How does a small protein get a grip on a surface crowded with arginines? Their charged tips are comfortable in water and their long stems are flexible, so a partner has to offer something worth settling down for. That was the problem posed by our target, an RloB family protein from Streptomyces, where the site combined a β-strand with neighbouring helices and loops.

Here was the target sequence: MREARKRLLVVCGALVTESAYLRGLRAHAANPAVALRVVERPCAPTQLVSYTADLRDRSPGDFDEAWYVFDIDEFRDVPRAVSDAIRRDVKVAVSNPCFELWLLLHFTDHGAYAESYARLLPHLTKHLPRYDKARLDFRHFADGRHDAVRRAKTLSPEGKEHEVNPSSGVWRLAEEVAGPPRG

And here was the starting design, a 94-residue minibinder: MKKLFKFLGIENLKEKIEAEDGIITVEIKFSIPKKNMKKYYKYLDKLVEELIEEYAKKLSKKYKIKAEGASYSIVEKEKGDKVDIEIFINYPLK

In silico complex, binder last:
């Protein structure tokens, strides 16, 4: 390899939606300084931090950062999951209540309490009537990407997303996946 | 490249090339036996760099692109005793 790339491992517990978003963001940014490996692990969510750490450790030195992406309603003890991730040197991108909050922020501010995916979906489909989480098309989100980052930052202090509804820490991961601005 | 594909047990290889929004995307999909994943990770850097170079050469007949400008992402999906692999290589147009 002629230039060093920052190597990101991202484990997604859900199928399709998160990986399609991240892949699309990677393609849209097209920054050669970043290499992204996304692993979909639809296994039990109670062990996903250790799955992420174990996957990283199978390939020592292959990754600069390891991330786990999860929705807060997938874990029963989120503070413990966050603590375990820190202990294992795994970064987390928490969406509260779910990843679709992060998607909604591409179109509008949204600060009202959202109990669940079902409560958010009508807000998202107002902007994307044909939204299908099994067929996410990043092109719908490309224009709003920087606005989504700004809006997410206003909803929660960094690292507190599991305590603030609604919020998403995905903005930190999205900035890493996009990489530094191209000159 | 054919030797590395056989060595890794790569099956059901498919490619798709798409030019859109100032970027050319090469989508390469295949399956690997789960038991071969350790081997796959060992040779992954070599595989990706060879694919980047091969498609940059192939596409340079029609587009102004370079291997040095390429970025990539990989999605791995566990499917029972196999893993479905999707490699996306992006070449920006100038």
């Amino acid at each position: 390899m002629r230039e060093a790339r920052k190597r990101l491992l991202v484990v997604c517990g859900a199928l399709v939606t998160e990986s399609a978003y991240l892949r699309g963001l990677r393609a849209h940014a097209a920054n050669p300084a970043v290499a992204l490996r996304v692993v979909e692990r639809p296994c039990a969510p109670t062990q996903l931090v250790s799955y992420t750490a174990d996957l990283r450790d199978r390939s020592p030195g292959d990754f600069d950062e390891a991330w786990y992406v999860f929705d807060i309603d997938e874990f029963r003890d989120v503070p413990r999951a966050v603590s375990d991730a820190i202990r294992r040197d795994v970064k987390v991108a928490v969406s509260n209540p779910c990843f679709e909050l992060w998607l909604l922020l591409h179109f509008t501010d949204h600060g009202a309490y959202a109990e669940s995916y079902a409560r958010l979906l009508p807000h998202l489909t107002k902007h994307l009537p044909r939204y299908d989480k099994a067929r996410l098309d990043f092109r719908h989100f490309a224009d709003g990407r920087h606005d989504a980052v700004r809006r997410a930052k206003t909803l929660s202090p960094e690292g507190k997303e599991h305590e603030v509804n609604p919020s998403s820490g995905v903005w930190r991961l999205a900035e890493e996946v996009a990489g530094p601005p191209r000159g | 490249m054919k030797k590395l594909f056989k060595f890794l047990g790569i099956e059901n290889l498919k490619e798709k090339i798409e030019a859109e929004d100032g970027i050319i995307t090469v989508e390469i999909k295949f399956s690997i036996p789960k038991k071969n994943m350790k081997k796959y990770y060992k040779y992954l850097d070599k595989l990706v760099e060879e694919l980047i170079e091969e498609y940059a050469k192939k596409l340079s007949k029609k587009y102004k692109i370079k291997a040095e400008g390429a970025s990539y992402s990989i999605v791995e999906k566990e499917k029972g005793d196999k893993v479905d692999i999707e490699i996306f290589i992006n070449y920006p147009l100038k």

All the structures and binding effects were computed estimates, still awaiting experimental confirmation.

At the outset, the binder's third strand paired with the target strand running through Leu36, Val38 and Glu40, while its second helix lay alongside. Each mutant was built on the best design so far, which I'll call the baseline. Mutations always refer to the binder.

We began with Tyr41Phe, in the second helix, where the tyrosine rested against the target's Arg37 and Leu55. Set against the baseline, this mutant was predicted to bind less well. The phenylalanine lay against target Arg58 instead, and binder Val75 lost touch with target Arg23. The hydroxyl may have helped the ring suit this partly polar patch, so tyrosine stayed.

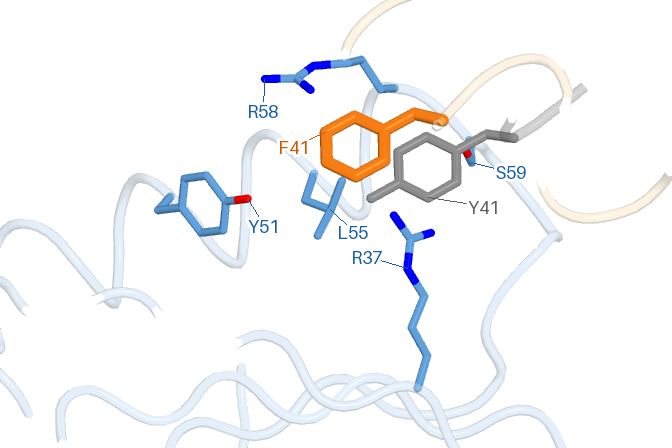
Tyr41Phe near target Arg37, Leu55 and Arg58, with the old side chain gray, the new one orange and target residues blue. Dashes in these pictures mark polar contacts in a single prediction; the description keeps to bonds found in a majority of the models.

Next came Glu76Asp, in the third strand. The glutamate touched target Arg37 and Val39, formed a salt bridge with Arg37, and made backbone hydrogen bonds to Val38 and Glu40. Predicted binding under this mutation was impaired. The shorter aspartate kept the salt bridge, the backbone bonds and the Val39 contact, though it lay less closely along Arg37. Perhaps length mattered, but the contacts offered no firm explanation.

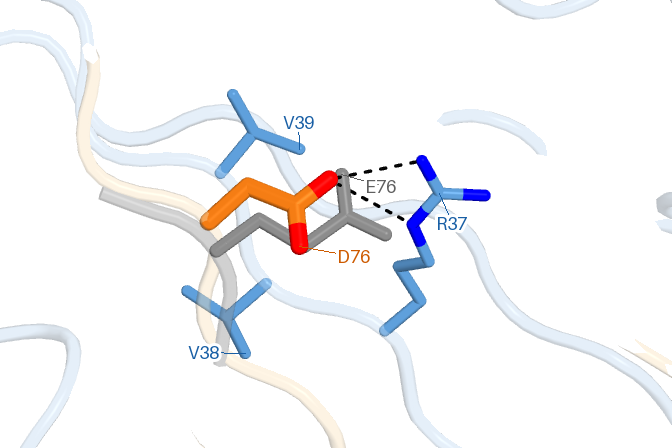
Glu76Asp beside target Arg37, Val38 and Val39.

In Glu20Leu + Asn90Ala, the first-strand glutamate had been salt-bridged to target Arg139, and the fourth-strand asparagine had leaned on target Ala27. When it came to this pair, modelled binding got worse. The complex could not be placed reliably, so there were no new contacts to read. Losing a charge partner and trimming a side chain could each have hurt, and we couldn't separate them.

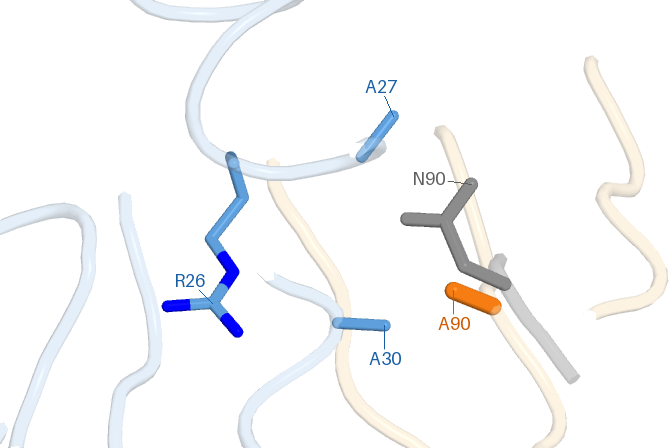
Asn90Ala near target Arg26, Ala27 and Ala30.

Glu53Asp shortened a second-helix residue that had no lasting contact with the target. Compared with the baseline, its computed binding was superior, and we carried it forward. The aspartate had no lasting contact either. Elsewhere, binder Tyr72 gained a backbone hydrogen bond to target Leu36, while binder Asp45 came near the like-charged target Asp62. Better strand pairing may have helped, though the link to position 53 was unclear.

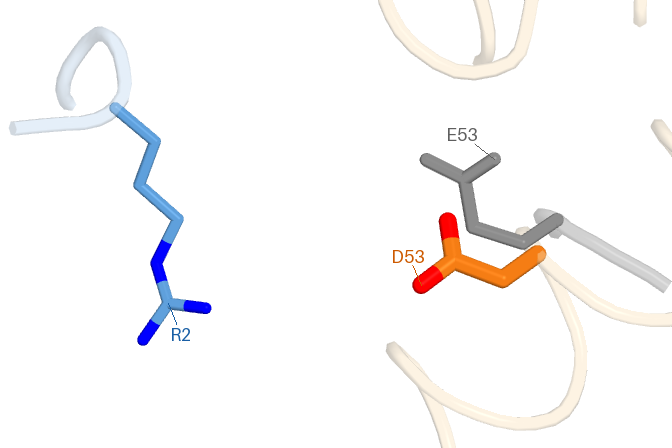
Asp53 replacing glutamate in Glu53Asp, with target Arg2.

Asp45Glu, in the same helix, lengthened the aspartate that paired with target Arg7 and sat near Asp62. Predicted binding was preserved, and the baseline stood. The glutamate held on to neither neighbour, so losing an attraction may have been offset by escaping a repulsion.

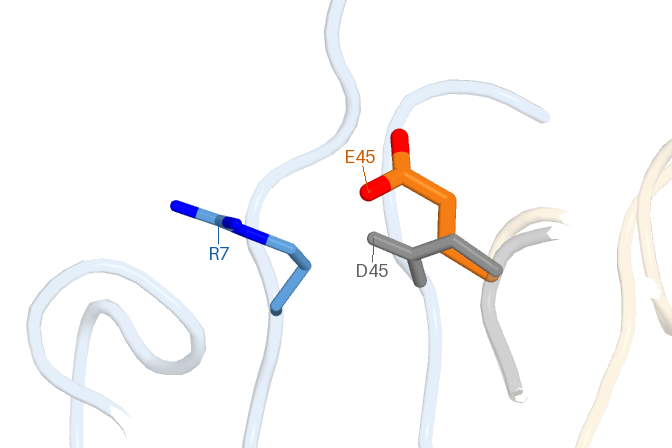
Asp45Glu shown with target Arg7.

Then we had Ile52Val + Phe88Tyr. The helical isoleucine only grazed target Arg5, and the fourth-strand phenylalanine lay against target Arg23. Here, modelled binding got much worse. Tyr88 still met Arg23, Val52 had no persistent partner, and hydrogen bonds from the backbone of binder Ala70 and Tyr72 to target Arg5 and Leu36 disappeared. That suggested a loosening at the start of the third strand, though neither mutation could be singled out.

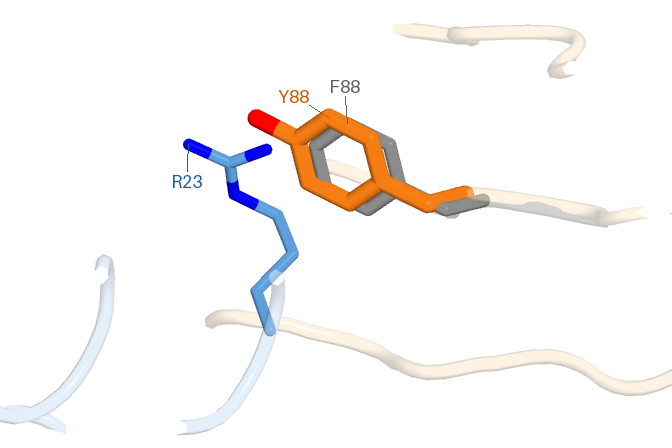
Phe88Tyr next to target Arg23.

Pro92Asn replaced a fourth-strand proline that just brushed target Ala30 and Arg182. Against the baseline, its predicted binding was far inferior. The asparagine still brushed Ala30, but the backbone bond between binder Tyr72 and target Leu36 was gone. Proline restricts backbone motion, so its value may have lain in holding the binder's sheet in shape.

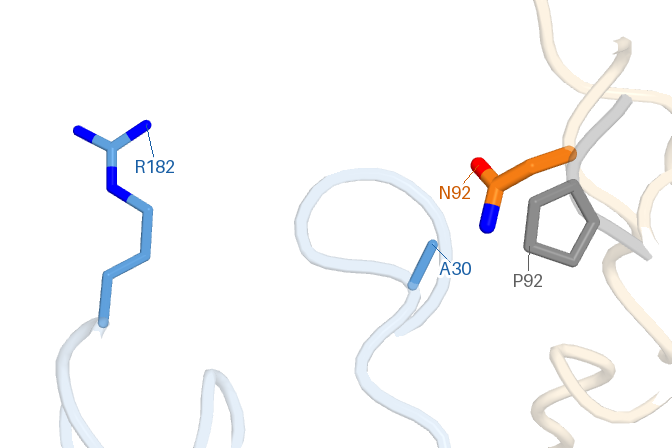
Pro92Asn with target Ala30 and Arg182.

Ser73Glu changed a small third-strand residue tucked against target Arg26 and Leu36. Computed binding under this mutation was impaired. Yet the glutamate kept those neighbours, reached Arg23 and Ala27, and formed salt bridges with both arginines. Meanwhile, the Tyr72 backbone bond to target Leu36 was lost again. A likely reading was that the larger side chain crowded the paired strands, at a cost the salt bridges couldn't repay.

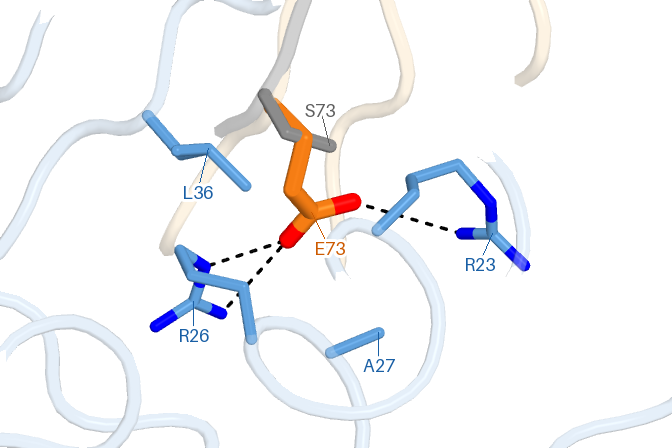
Ser73Glu among target Arg23, Arg26, Ala27 and Leu36.

Nearby on that strand, Ser71Asn replaced a serine that touched target Ala30. With this one, predicted binding got much better, and it became the baseline. The asparagine settled against target Arg26. Binder Asp21 gained a salt bridge to target Arg139 and binder Pro92 closed on Ala30, while the bridge from binder Asp45 to target Arg7 lapsed. The amide, with its extra reach and capacity for hydrogen bonding, plausibly seated the binder better against the target helix.

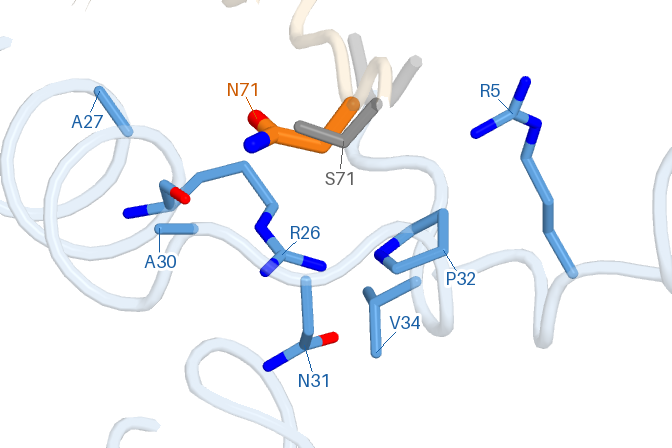
Ser71Asn near target Arg26, Ala27, Ala30 and Asn31.

Tyr72His + Glu76Gln altered two positions along the same strand. The tyrosine lay on target Arg5 and Ala35, and the glutamate still had its salt bridge to Arg37. Measured against the baseline in the model, this mutant's binding was superior, so both mutations were kept. His72 retained the tyrosine's neighbours and added a hydrogen bond to Arg37. Gln76 let go of Arg37 but kept the backbone pairing and the Val39 contact, and binder Tyr41 traded Arg37 for target Phe63. The arginine seemed to have changed partners, although this mutant alone couldn't apportion the credit.

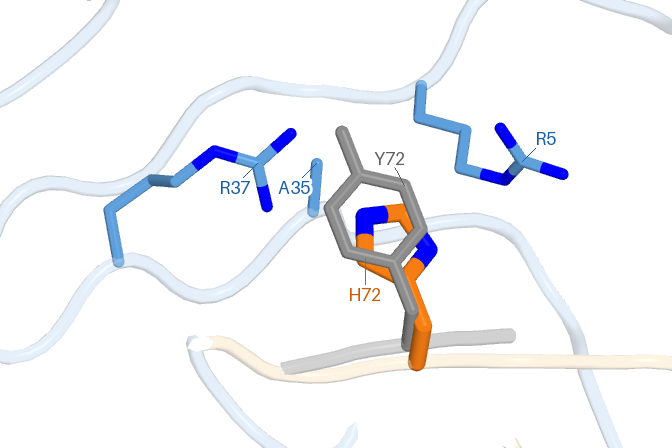
Tyr72His beside target Arg5, Ala35 and Arg37.

Gly69Lys put a long, positive side chain on a loop glycine that had no regular partner in the target. Predicted binding was essentially unchanged, and we kept the glycine. The lysine only skimmed target Pro32, while binder Asp45 and Glu68 picked up target Arg37 and Arg2, respectively. Presumably the lysine sat too far out to matter much.

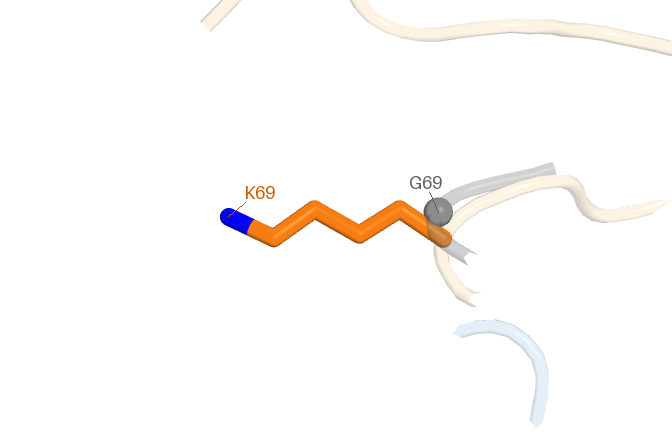
Gly69Lys, with no target residue close enough to be drawn.

Lys77Arg concerned a third-strand lysine in glancing contact with target Leu15 and Glu40. In this case, modelled binding stayed about where it was, and so did the baseline. The arginine did form a salt bridge with Glu40, but such a pair can gain little when water already solvates both charges well.

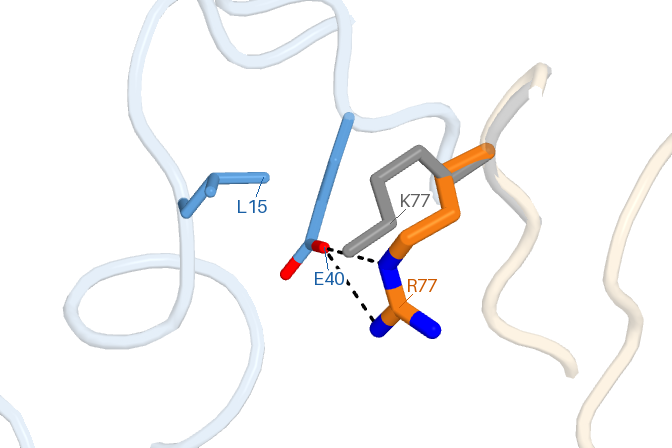
Lys77Arg near target Leu15 and Glu40.

In Tyr41Phe + Gln76Glu, the tyrosine had been resting on target Leu55 and Phe63, and the glutamine on Val39, with its backbone bonded to Val38 and Glu40. Set beside the baseline, this mutant was computed to bind less well. Phe41 touched Arg37 and Leu55, Glu76 recovered its salt bridge to Arg37, and binder His72 lost its hydrogen bond to that arginine. Either mutation might have contributed by rearranging the contacts around Arg37.

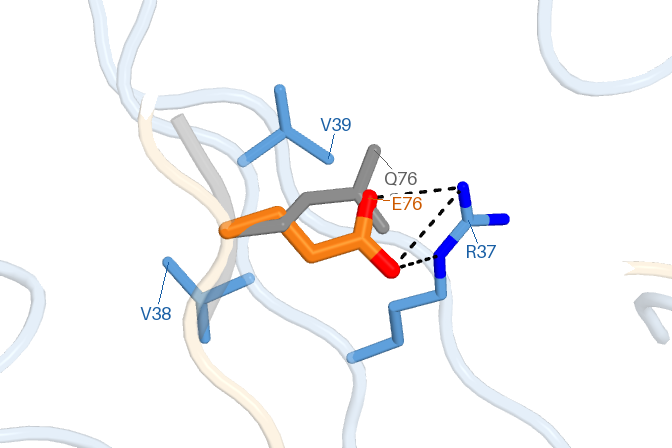
Gln76Glu alongside target Arg37, Val38 and Val39.

Val75Ile enlarged a third-strand valine lying against target Ser19 and Glu40. Predicted binding was preserved, so valine remained. The isoleucine kept both neighbours and also reached Arg23. There appeared to be room for another carbon, but little reward for it in such polar surroundings.

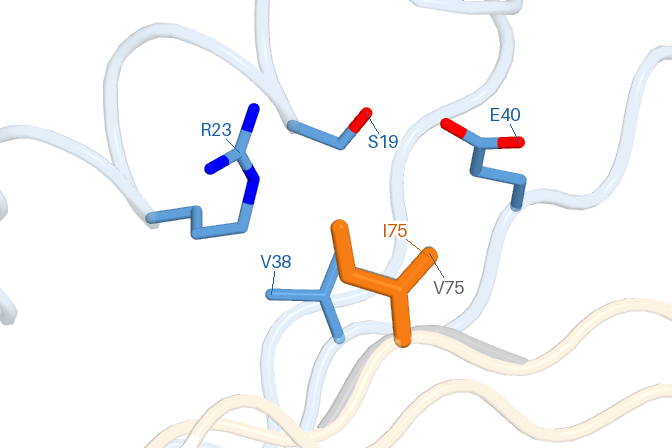
Val75Ile among target Ser19, Arg23, Val38 and Glu40.

Gln76Glu was also tried alone, replacing the glutamine that touched target Val39 and paired with Val38 and Glu40. When it came to this single mutation, modelled binding got worse. Again the salt bridge to target Arg37 returned and the His72 hydrogen bond vanished. Binder Ile74 also lost Arg37, and binder Tyr41 left target Phe63. This isolated a preference for glutamine, at least with His72 present, probably because glutamate drew Arg37 away from a more favorable arrangement.

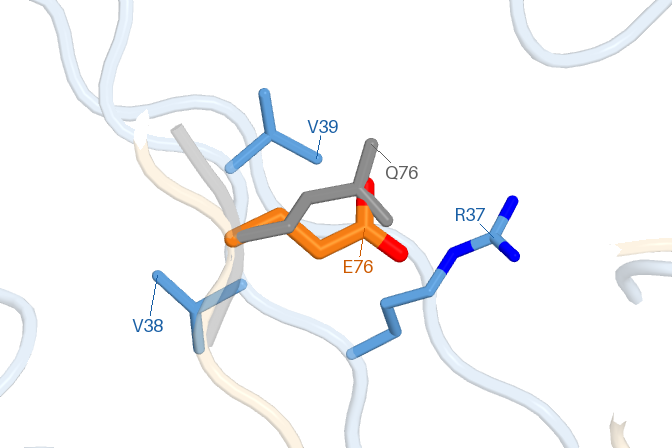
Gln76Glu with target Arg37, Val38 and Val39.

The best design overall therefore carried Glu53Asp + Ser71Asn + Tyr72His + Glu76Gln. It was predicted to bind far better than the starting design, with a confidently modelled interface. In that model, Asn71 donated a hydrogen bond to the backbone of target Arg26, and Asp53 did reach target Arg2 in a salt bridge.

Its sequence was: MKKLFKFLGIENLKEKIEAEDGIITVEIKFSIPKKNMKKYYKYLDKLVEELIDEYAKKLSKKYKIKAEGANHSIVQKEKGDKVDIEIFINYPLK

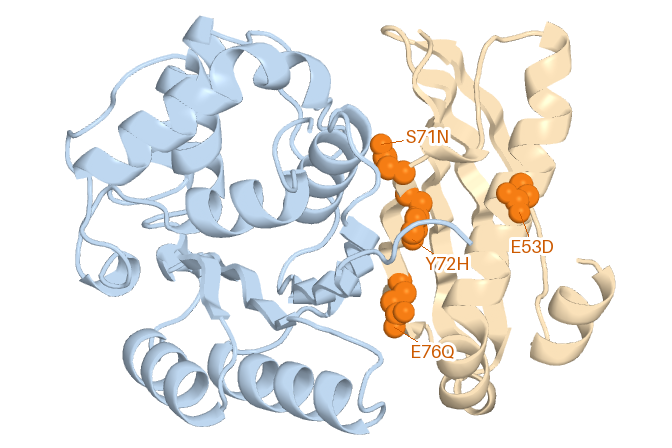
The final complex, with the target pale blue, the binder pale orange and the side chains that differ from the start as orange spheres.

So what did this target want? The predictions favored an interface built on strand pairing, with the backbone of binder residues 74 and 76 bonded to target Leu36, Val38 and Glu40. Along that strand, they favored asparagine at 71 to meet target Arg26, a small serine at 73, and neutral glutamine at 76, accompanied by histidine at 72 to hydrogen-bond with target Arg37. Around it, they favored tyrosine at 41 against target Leu55 and Phe63, and proline at 92. Acids at 20, 49, 53 and 78 met the outlying arginines, and Phe88 lay against target Arg23, though of these only position 53 was tested alone. Positions 45, 69, 75 and 77 tolerated the substitutions tried.

The predictions argued against removing the hydroxyl at 41, swapping the proline at 92 for asparagine, or placing an acid at 73 or 76. Even on this arginine-rich surface, an extra salt bridge was not enough to improve predicted binding, and the models favored side chains that fitted around the paired strands.